# Fitting a small binder to PemK

This site on PemK, a growth inhibitor from Alphaproteobacteria, posed a problem of mixed chemistry. A strand rich in valine and leucine lay near a helix and loop bearing arginines. An 80-residue binder had to cover nonpolar surface while accommodating charged and polar groups that would otherwise face water.

Target sequence: MPLPAPRPGLVIGYEFLYREDAAAGRENAARPHPCAIVLVVGDHPGERVSVVAISHSPPAASAAHDYMRLTAADARQMGLDSGDHWVNLRDINSFDWPGYDLKPIAPGRSYVFGRMGRTAFERLVAALRARRGLKVLDRR

Starting binder: MPEKRKVAKAKVFKARVGDEDDYAYIIEFYDEDGNHVEVAIFDEAPGSDTIEIFPDLEADYVEVEDSDGNVRRLRAEVLQ

Co-folded model of the target and the binder:
């Protein structure tokens, strides 16, 4: 059960906190999500990592521009199940690796689902570069 | 019509966004009271004299702190 080095595109189990949860005064997520590492600051040890969350919940039509849909092939390549997946482009959680909220993907298992394919990851980074109103939540 | 959001300070972090030689810069913008205003992810660091800001942000100058703690006062240029 060694912790992996954090790398851009790595998909980890993480108790992601959304801006609405933080505004409500919550310090803990209800449950972990698959989260993609998008940015890594610094070198080992003590890298600071930024992640975005991946979920099964389709966005409301009015909020569709705040999400990036993953194809089934993208999801399979990064170790996710066969359901529909969307990447949240509104919120980033940043923390010092490995962080308090990093969780195994299942009891007694790895922290890692897989790694995003190059094309999907490049789309994600480009989408984040184009974003307005991104919010970064500093985690423990 | 709506008033632009004022910024006064920024922190800049160099981050890896891919394999070892692929980098981007995270710029976190704050108002004069230290409240978070906006975060941007750019391909390049701010220049020696200027920092780019979004059109709905307002500043003449921004105090920019890099990851080493060095603070420089850069002139704001509005992205077109």

Every structure and outcome here came from computation, with nothing measured in an assay. Each mutant was compared with the template, meaning the best design up to that point.

At the start, the binder's first strand lay along target Leu39 to Val41, and its third strand met target Arg129, Leu134 and Val136.

## Asp22Pro

Asp22Pro improved predicted affinity and was carried forward. Neither residue made steady contact from this binder loop, but elsewhere binder Arg16 gained a hydrogen bond to the backbone of target Gly42, and binder Val17 and Ile41 settled against target Val125 and Leu134, respectively. Proline restricts the backbone, so it may have helped position its neighbours.

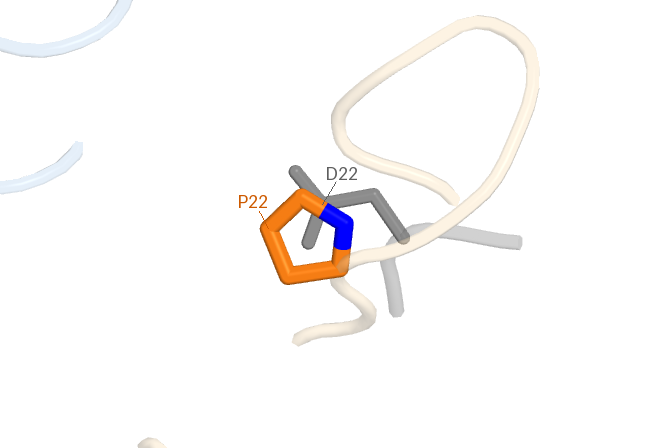
Asp22Pro, with the old side chain gray and the new one orange; target residues, blue in these close-ups, are too distant to appear here. Throughout, dashed lines are the polar contacts of just the one model drawn; the description keeps to bonds found in a majority of the models.

## Ala24Leu and Ala40Leu

Altering the binder by Ala24Leu and Ala40Leu loosened its modelled grip. Both strand alanines had only grazed the target, whereas the leucines reached target Arg129 and Arg132, respectively. Meanwhile, binder Val17 left target Val125, and binder Glu38 lost a salt bridge with target Arg132. The added bulk may have displaced useful contacts.

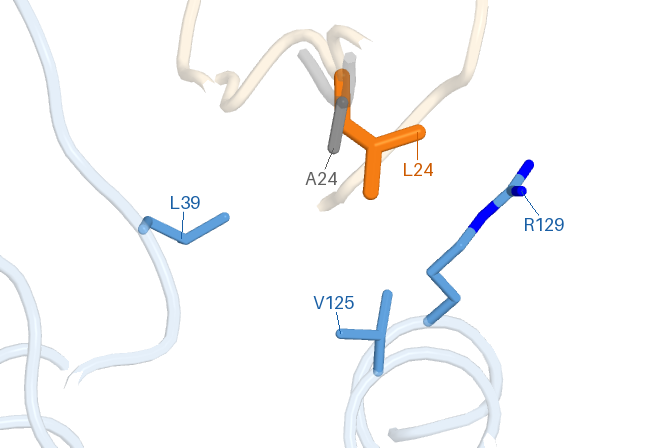
Ala24Leu with target Leu39, Val125 and Arg129.

## Arg16Leu

With Arg16Leu, the binder was predicted to hold the target far less firmly, and no reliable binding arrangement emerged. In the first strand, binder Arg16 had paired backbones with target Val40, rested against it and hydrogen-bonded to the backbone of target Gly42. Leucine can also pair backbones, which suggested that arginine's long, polar side chain mattered.

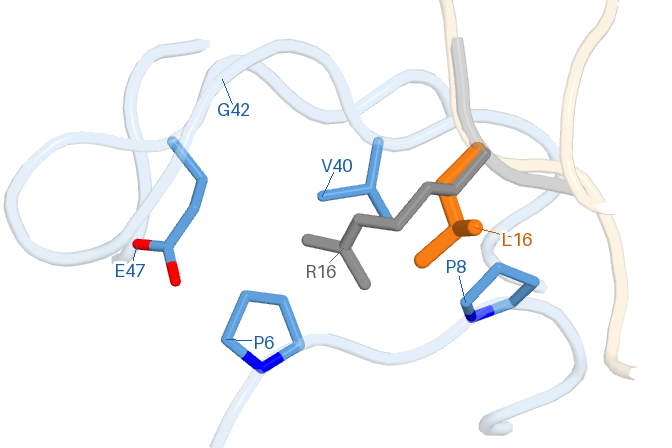
Arg16Leu with target Pro8, Val40 and Gly42.

## Lys14Arg, Ala15Ile, Val17Ile and Asp43Glu

When Lys14Arg, Ala15Ile, Val17Ile and Asp43Glu were introduced, computed binding weakened greatly, leaving the binder's placement uncertain. Binder Lys14 had been marginal, Ala15 had touched target Leu39, Val17 had touched target Val125, and Asp43 had formed a salt bridge with target Arg129. Crowding by the isoleucines was plausible, but no single substitution could be blamed.

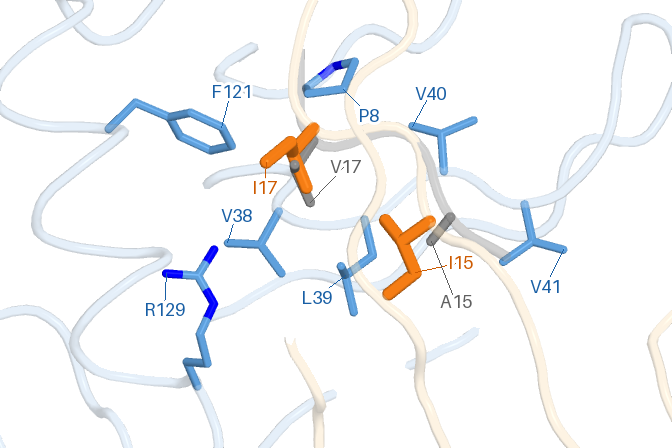
Val17Ile and Ala15Ile laid onto the earlier design's pose, with target Val38 to Val41 and Phe121.

## Phe13Leu and Arg16Val

With Phe13Leu and Arg16Val, the binder was expected to bind far less avidly, again without a dependable arrangement. Binder Phe13 had covered target Val41, and Arg16 had engaged target Val40 and Gly42. A second nonpolar replacement for Arg16 supported its importance, although the smaller side chain at position 13 may have contributed.

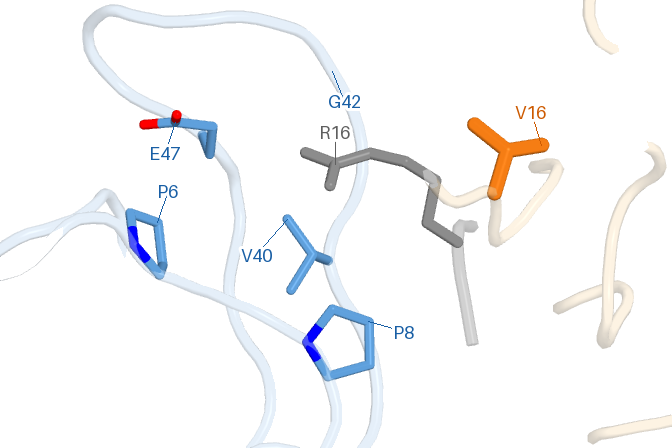
Arg16Val with target Pro8, Val40 and Gly42.

## Ala24Met and Asp56Gln

Ala24Met with Asp56Gln raised predicted affinity, and the mutant became the template. Where alanine had only brushed target Leu39, the flexible methionine lay against both Leu39 and Arg129. In a binder loop, Gln56 exchanged aspartate's salt bridge with target Arg132 for a hydrogen bond to target Lys135.

The binder also shifted, forming salt bridges from its Arg16 to target Asp43 and from its Glu28 to target Arg48. Either substitution could have driven the gain.

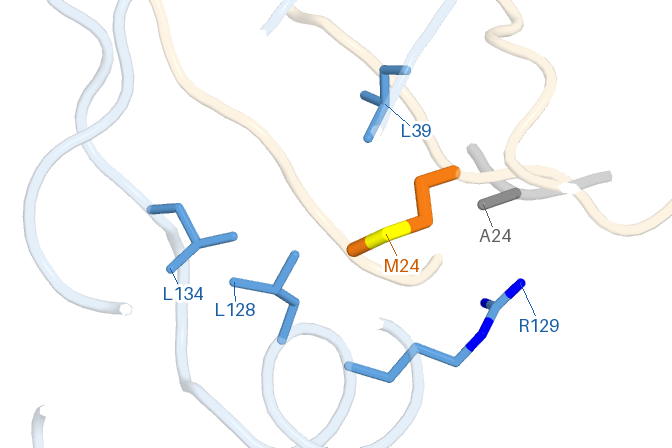
Ala24Met with target Leu39, Leu128, Arg129 and Leu134.

## Lys14Phe and Ile26Val

The binder was altered by Lys14Phe and Ile26Val, and its computed grip loosened sharply. Position 14 remained at the margin of the interface. In the second strand, binder Ile26 had touched target Leu39, Val41 and Arg48, but valine reached only Val41. Poorer coverage of the nonpolar strand was a likely cause, though it was not tested alone.

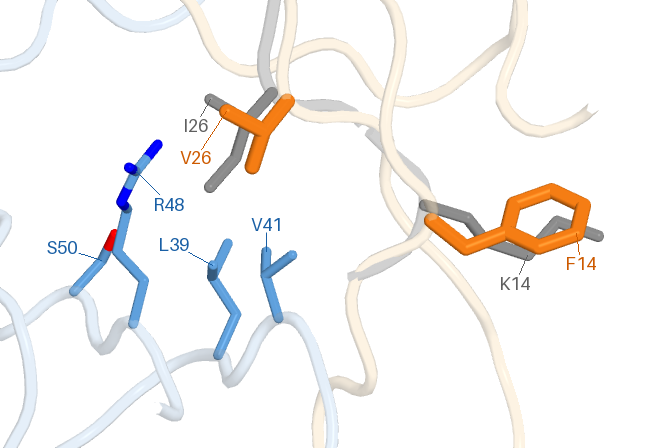
Ile26Val and Lys14Phe with target Leu39, Val41, Arg48 and Ser50.

## Val17Thr, Asp21Asn, Val39Ser and Asp43Glu

With Val17Thr, Asp21Asn, Val39Ser and Asp43Glu, the modelled binder held the target more firmly, and all four were kept. Binder Thr17 retained valine's contacts with target Leu39 and Val125, while Asn21 newly reached Val125.

Binder Ser39 preserved backbone pairing with target Val136 and hydrogen-bonded to target Asp138, a carboxylate better suited to a hydroxyl than to valine. Binder Glu43 traded the salt bridge with target Arg129 for a backbone hydrogen bond. This mutant alone could not apportion the credit.

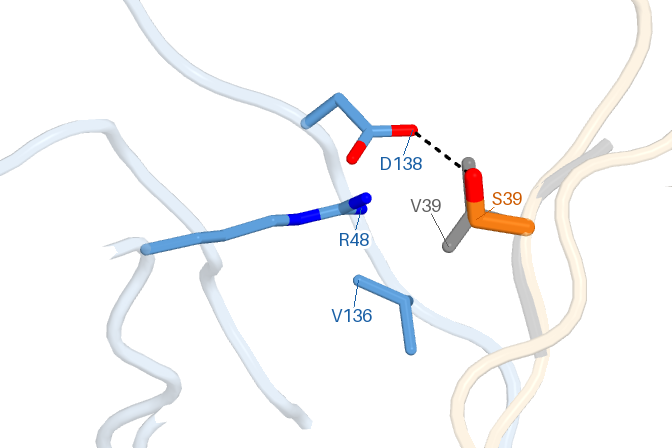
Val39Ser with target Arg48, Val136 and Asp138.

## Glu20Gln and Glu43Trp

Once Glu20Gln and Glu43Trp were introduced, predicted binding became much weaker. Binder Gln20 made only a hydrogen bond to target Arg118, where glutamate had made a salt bridge. Binder Trp43 spread across target Arg129, Arg131 and Arg132 but lost the backbone hydrogen bond to Arg129. Both loop substitutions removed negative charge near arginines, and tryptophan's bulk may also have interfered.

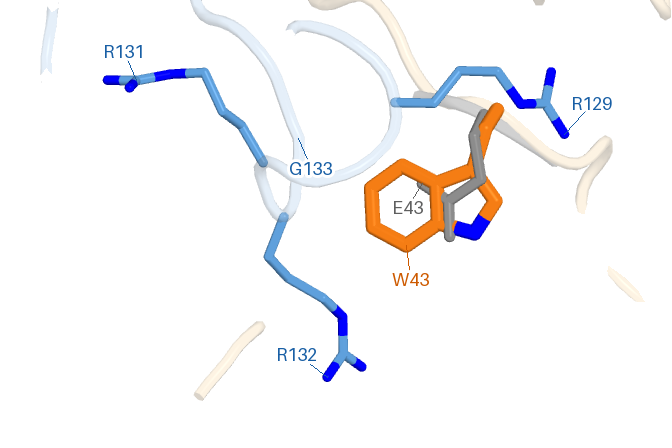
Glu43Trp with target Arg129, Arg131, Arg132 and Gly133.

## His36Asn

With His36Asn, the binder was expected to bind about as before, so the template stood. The binder's loop histidine had hydrogen-bonded to target Asp138, whereas asparagine found no steady partner. Binder Ser39 also lost its bond to Asp138. These bonds were apparently dispensable, or offset by gains such as a salt bridge from binder Glu28 to target Arg140.

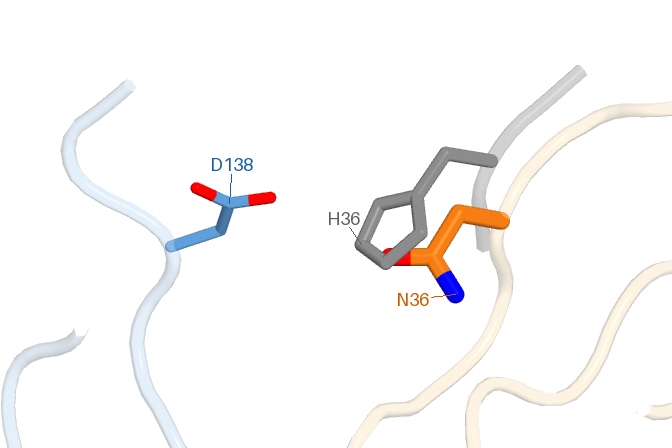
His36Asn with target Asp138.

## Gly18Trp, Glu20Asp, Pro22Trp and Phe54Gln

Gly18Trp, Glu20Asp, Pro22Trp and Phe54Gln together greatly reduced predicted affinity. The binder's loop tryptophans added contacts, Trp18 with target Pro8, Arg115, Arg118 and Phe121, and Trp22 with target Val125 as well as Arg129. However, the shorter binder Asp20 lost the salt bridge to target Arg118. Binder Gln54 replaced phenylalanine's packing against target Gly133 and Lys135 with a hydrogen bond to the Gly133 backbone. The extra aromatic surface evidently did not make up for what was disturbed.

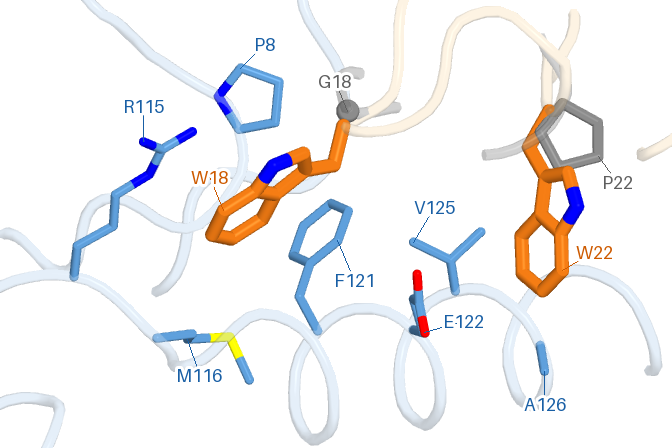
Gly18Trp and Pro22Trp with target Pro8, Arg115, Phe121 and Val125.

## Leu79Ile

Altering the binder by Leu79Ile left its modelled grip essentially unchanged, and the substitution was not kept. Near the binder's C terminus, leucine had leaned on target Arg132, which isoleucine scarcely reached. That contact seemed to contribute little.

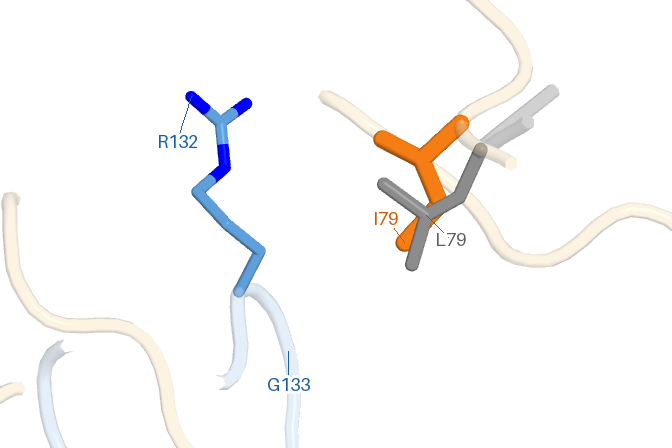
Leu79Ile with target Arg132 and Gly133.

## Pro22Asp

With Pro22Asp, the binder was predicted to hold the target less firmly. Binder Pro22 had by now come to rest against target Arg129, and aspartate hardly touched it despite their opposite charges. The reversal agreed with the earlier gain from proline, suggesting that loop shape counted for more than charge here.

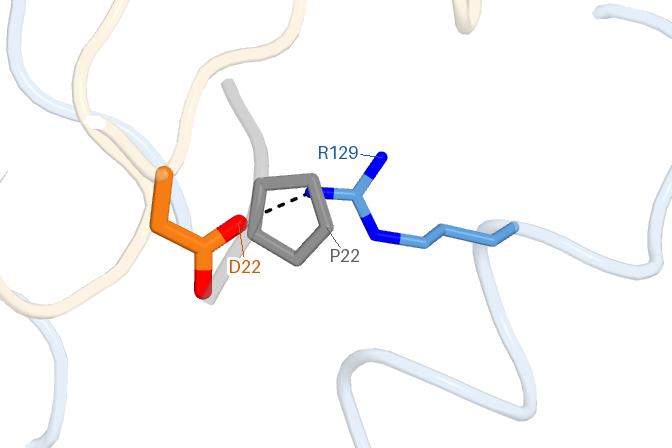
Pro22Asp with target Arg129.

## Thr17Val

When Thr17Val was introduced, computed binding weakened. Both binder residues touched target Leu39 and Val125, and the mutant even gained polar contacts with target Arg129, so these contacts did not explain the loss. Because the two side chains are similar in shape, this reversal pointed to a role for threonine's hydroxyl.

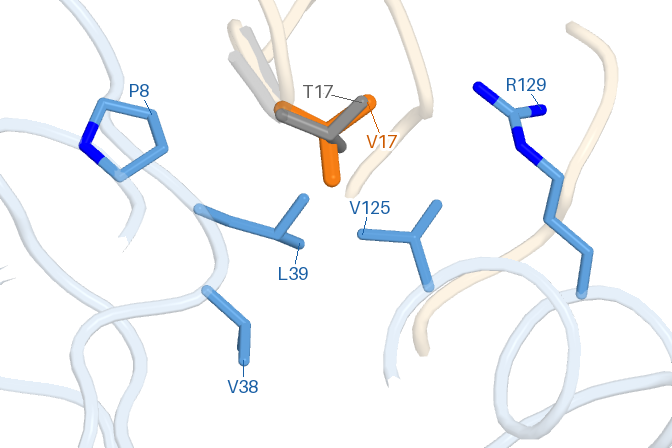
Thr17Val with target Val38, Leu39 and Val125.

## Glu43Gly

With Glu43Gly, the binder was expected to bind about as avidly as before, and the template was retained. Glycine lost the packing against target Arg129 but kept the backbone hydrogen bond, while neighbouring binder Glu44 took up a salt bridge with that arginine. The side chain at binder position 43 therefore seemed dispensable.

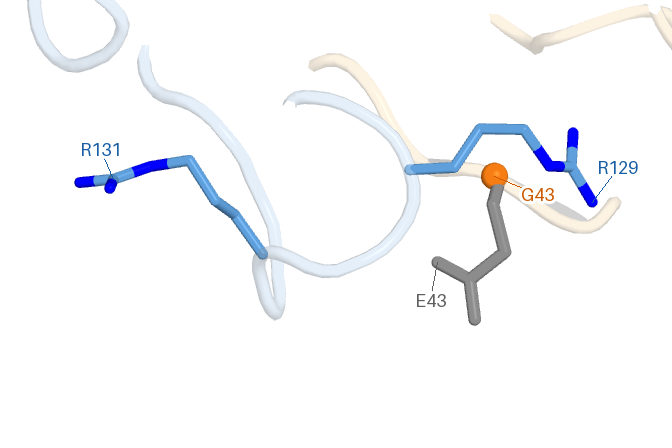
Glu43Gly with target Arg129 and Arg131.

## Glu52Lys

Glu52Lys improved predicted affinity and entered the template. In the binder's fourth strand, glutamate had formed a salt bridge with target Arg132, whereas lysine had no steady partner. Binder Leu79 also lost touch with Arg132. The contacts did not account for this gain.

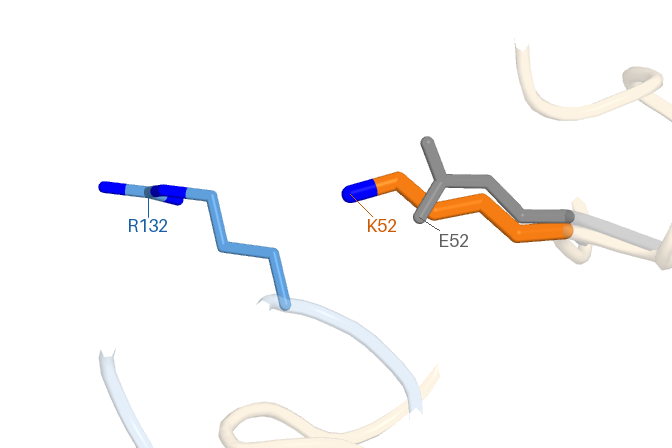
Glu52Lys with target Arg132.

## Ala15Gly

The binder was altered by Ala15Gly, and its modelled grip stayed about the same, so alanine remained. Its methyl group had rested on target Leu39, which glycine only skimmed. Binder Thr17 lost a hydrogen bond to the backbone of target Val38, and binder Glu20 took over the salt bridge to target Arg118 from Asp19. Local rearrangement may have offset the lost packing.

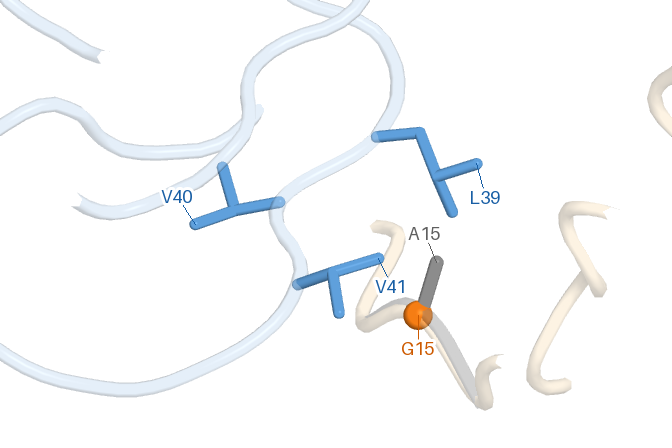
Ala15Gly with target Leu39, Val40 and Val41.

## The final design

The best design was the Glu52Lys mutant, which also carried Val17Thr, Asp21Asn, Asp22Pro, Ala24Met, Val39Ser, Asp43Glu and Asp56Gln. Its interface was confidently modelled, and it was predicted to bind far better than the starting binder.

Final binder: MPEKRKVAKAKVFKARTGDENPYMYIIEFYDEDGNHVESAIFEEAPGSDTIKIFPQLEADYVEVEDSDGNVRRLRAEVLQ

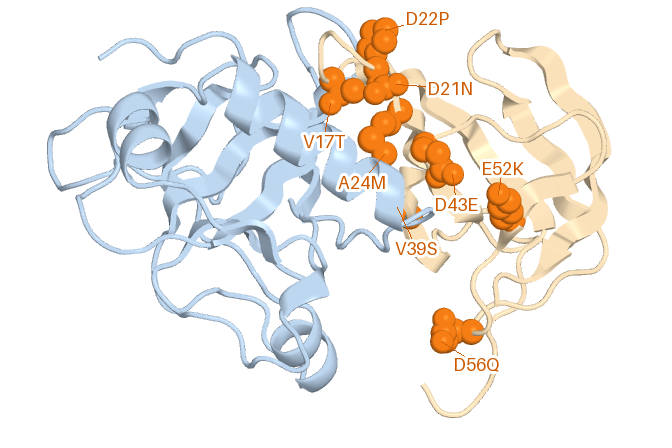
The final complex, with the target pale blue, the binder pale orange and side chains that differ from the start as orange spheres.

## What the predictions favored

The predictions favored backbone pairing at two places: binder Arg16 with target Val40, and binder Ser39 and Ile41 with target Val136 and Leu134. Nonpolar binder side chains Phe13, Met24, Ile26 and Ile41 covered the patch around target Leu39 and Val41, while Phe54 lay against target Gly133 to Lys135.

Single substitutions gave the clearest support to arginine at binder position 16, threonine at 17, proline at 22 and lysine over glutamate at 52. An acid at binder position 19 or 20 complemented target Arg118, and small residues sufficed at 15 and 43.

The predictions argued against nonpolar replacements for binder Arg16. Less certainly, since these changes came in combinations, they disfavored shortening Ile26 or placing tryptophans in the contacting loops. Extra contacts or salt bridges alone did not reliably improve predicted binding.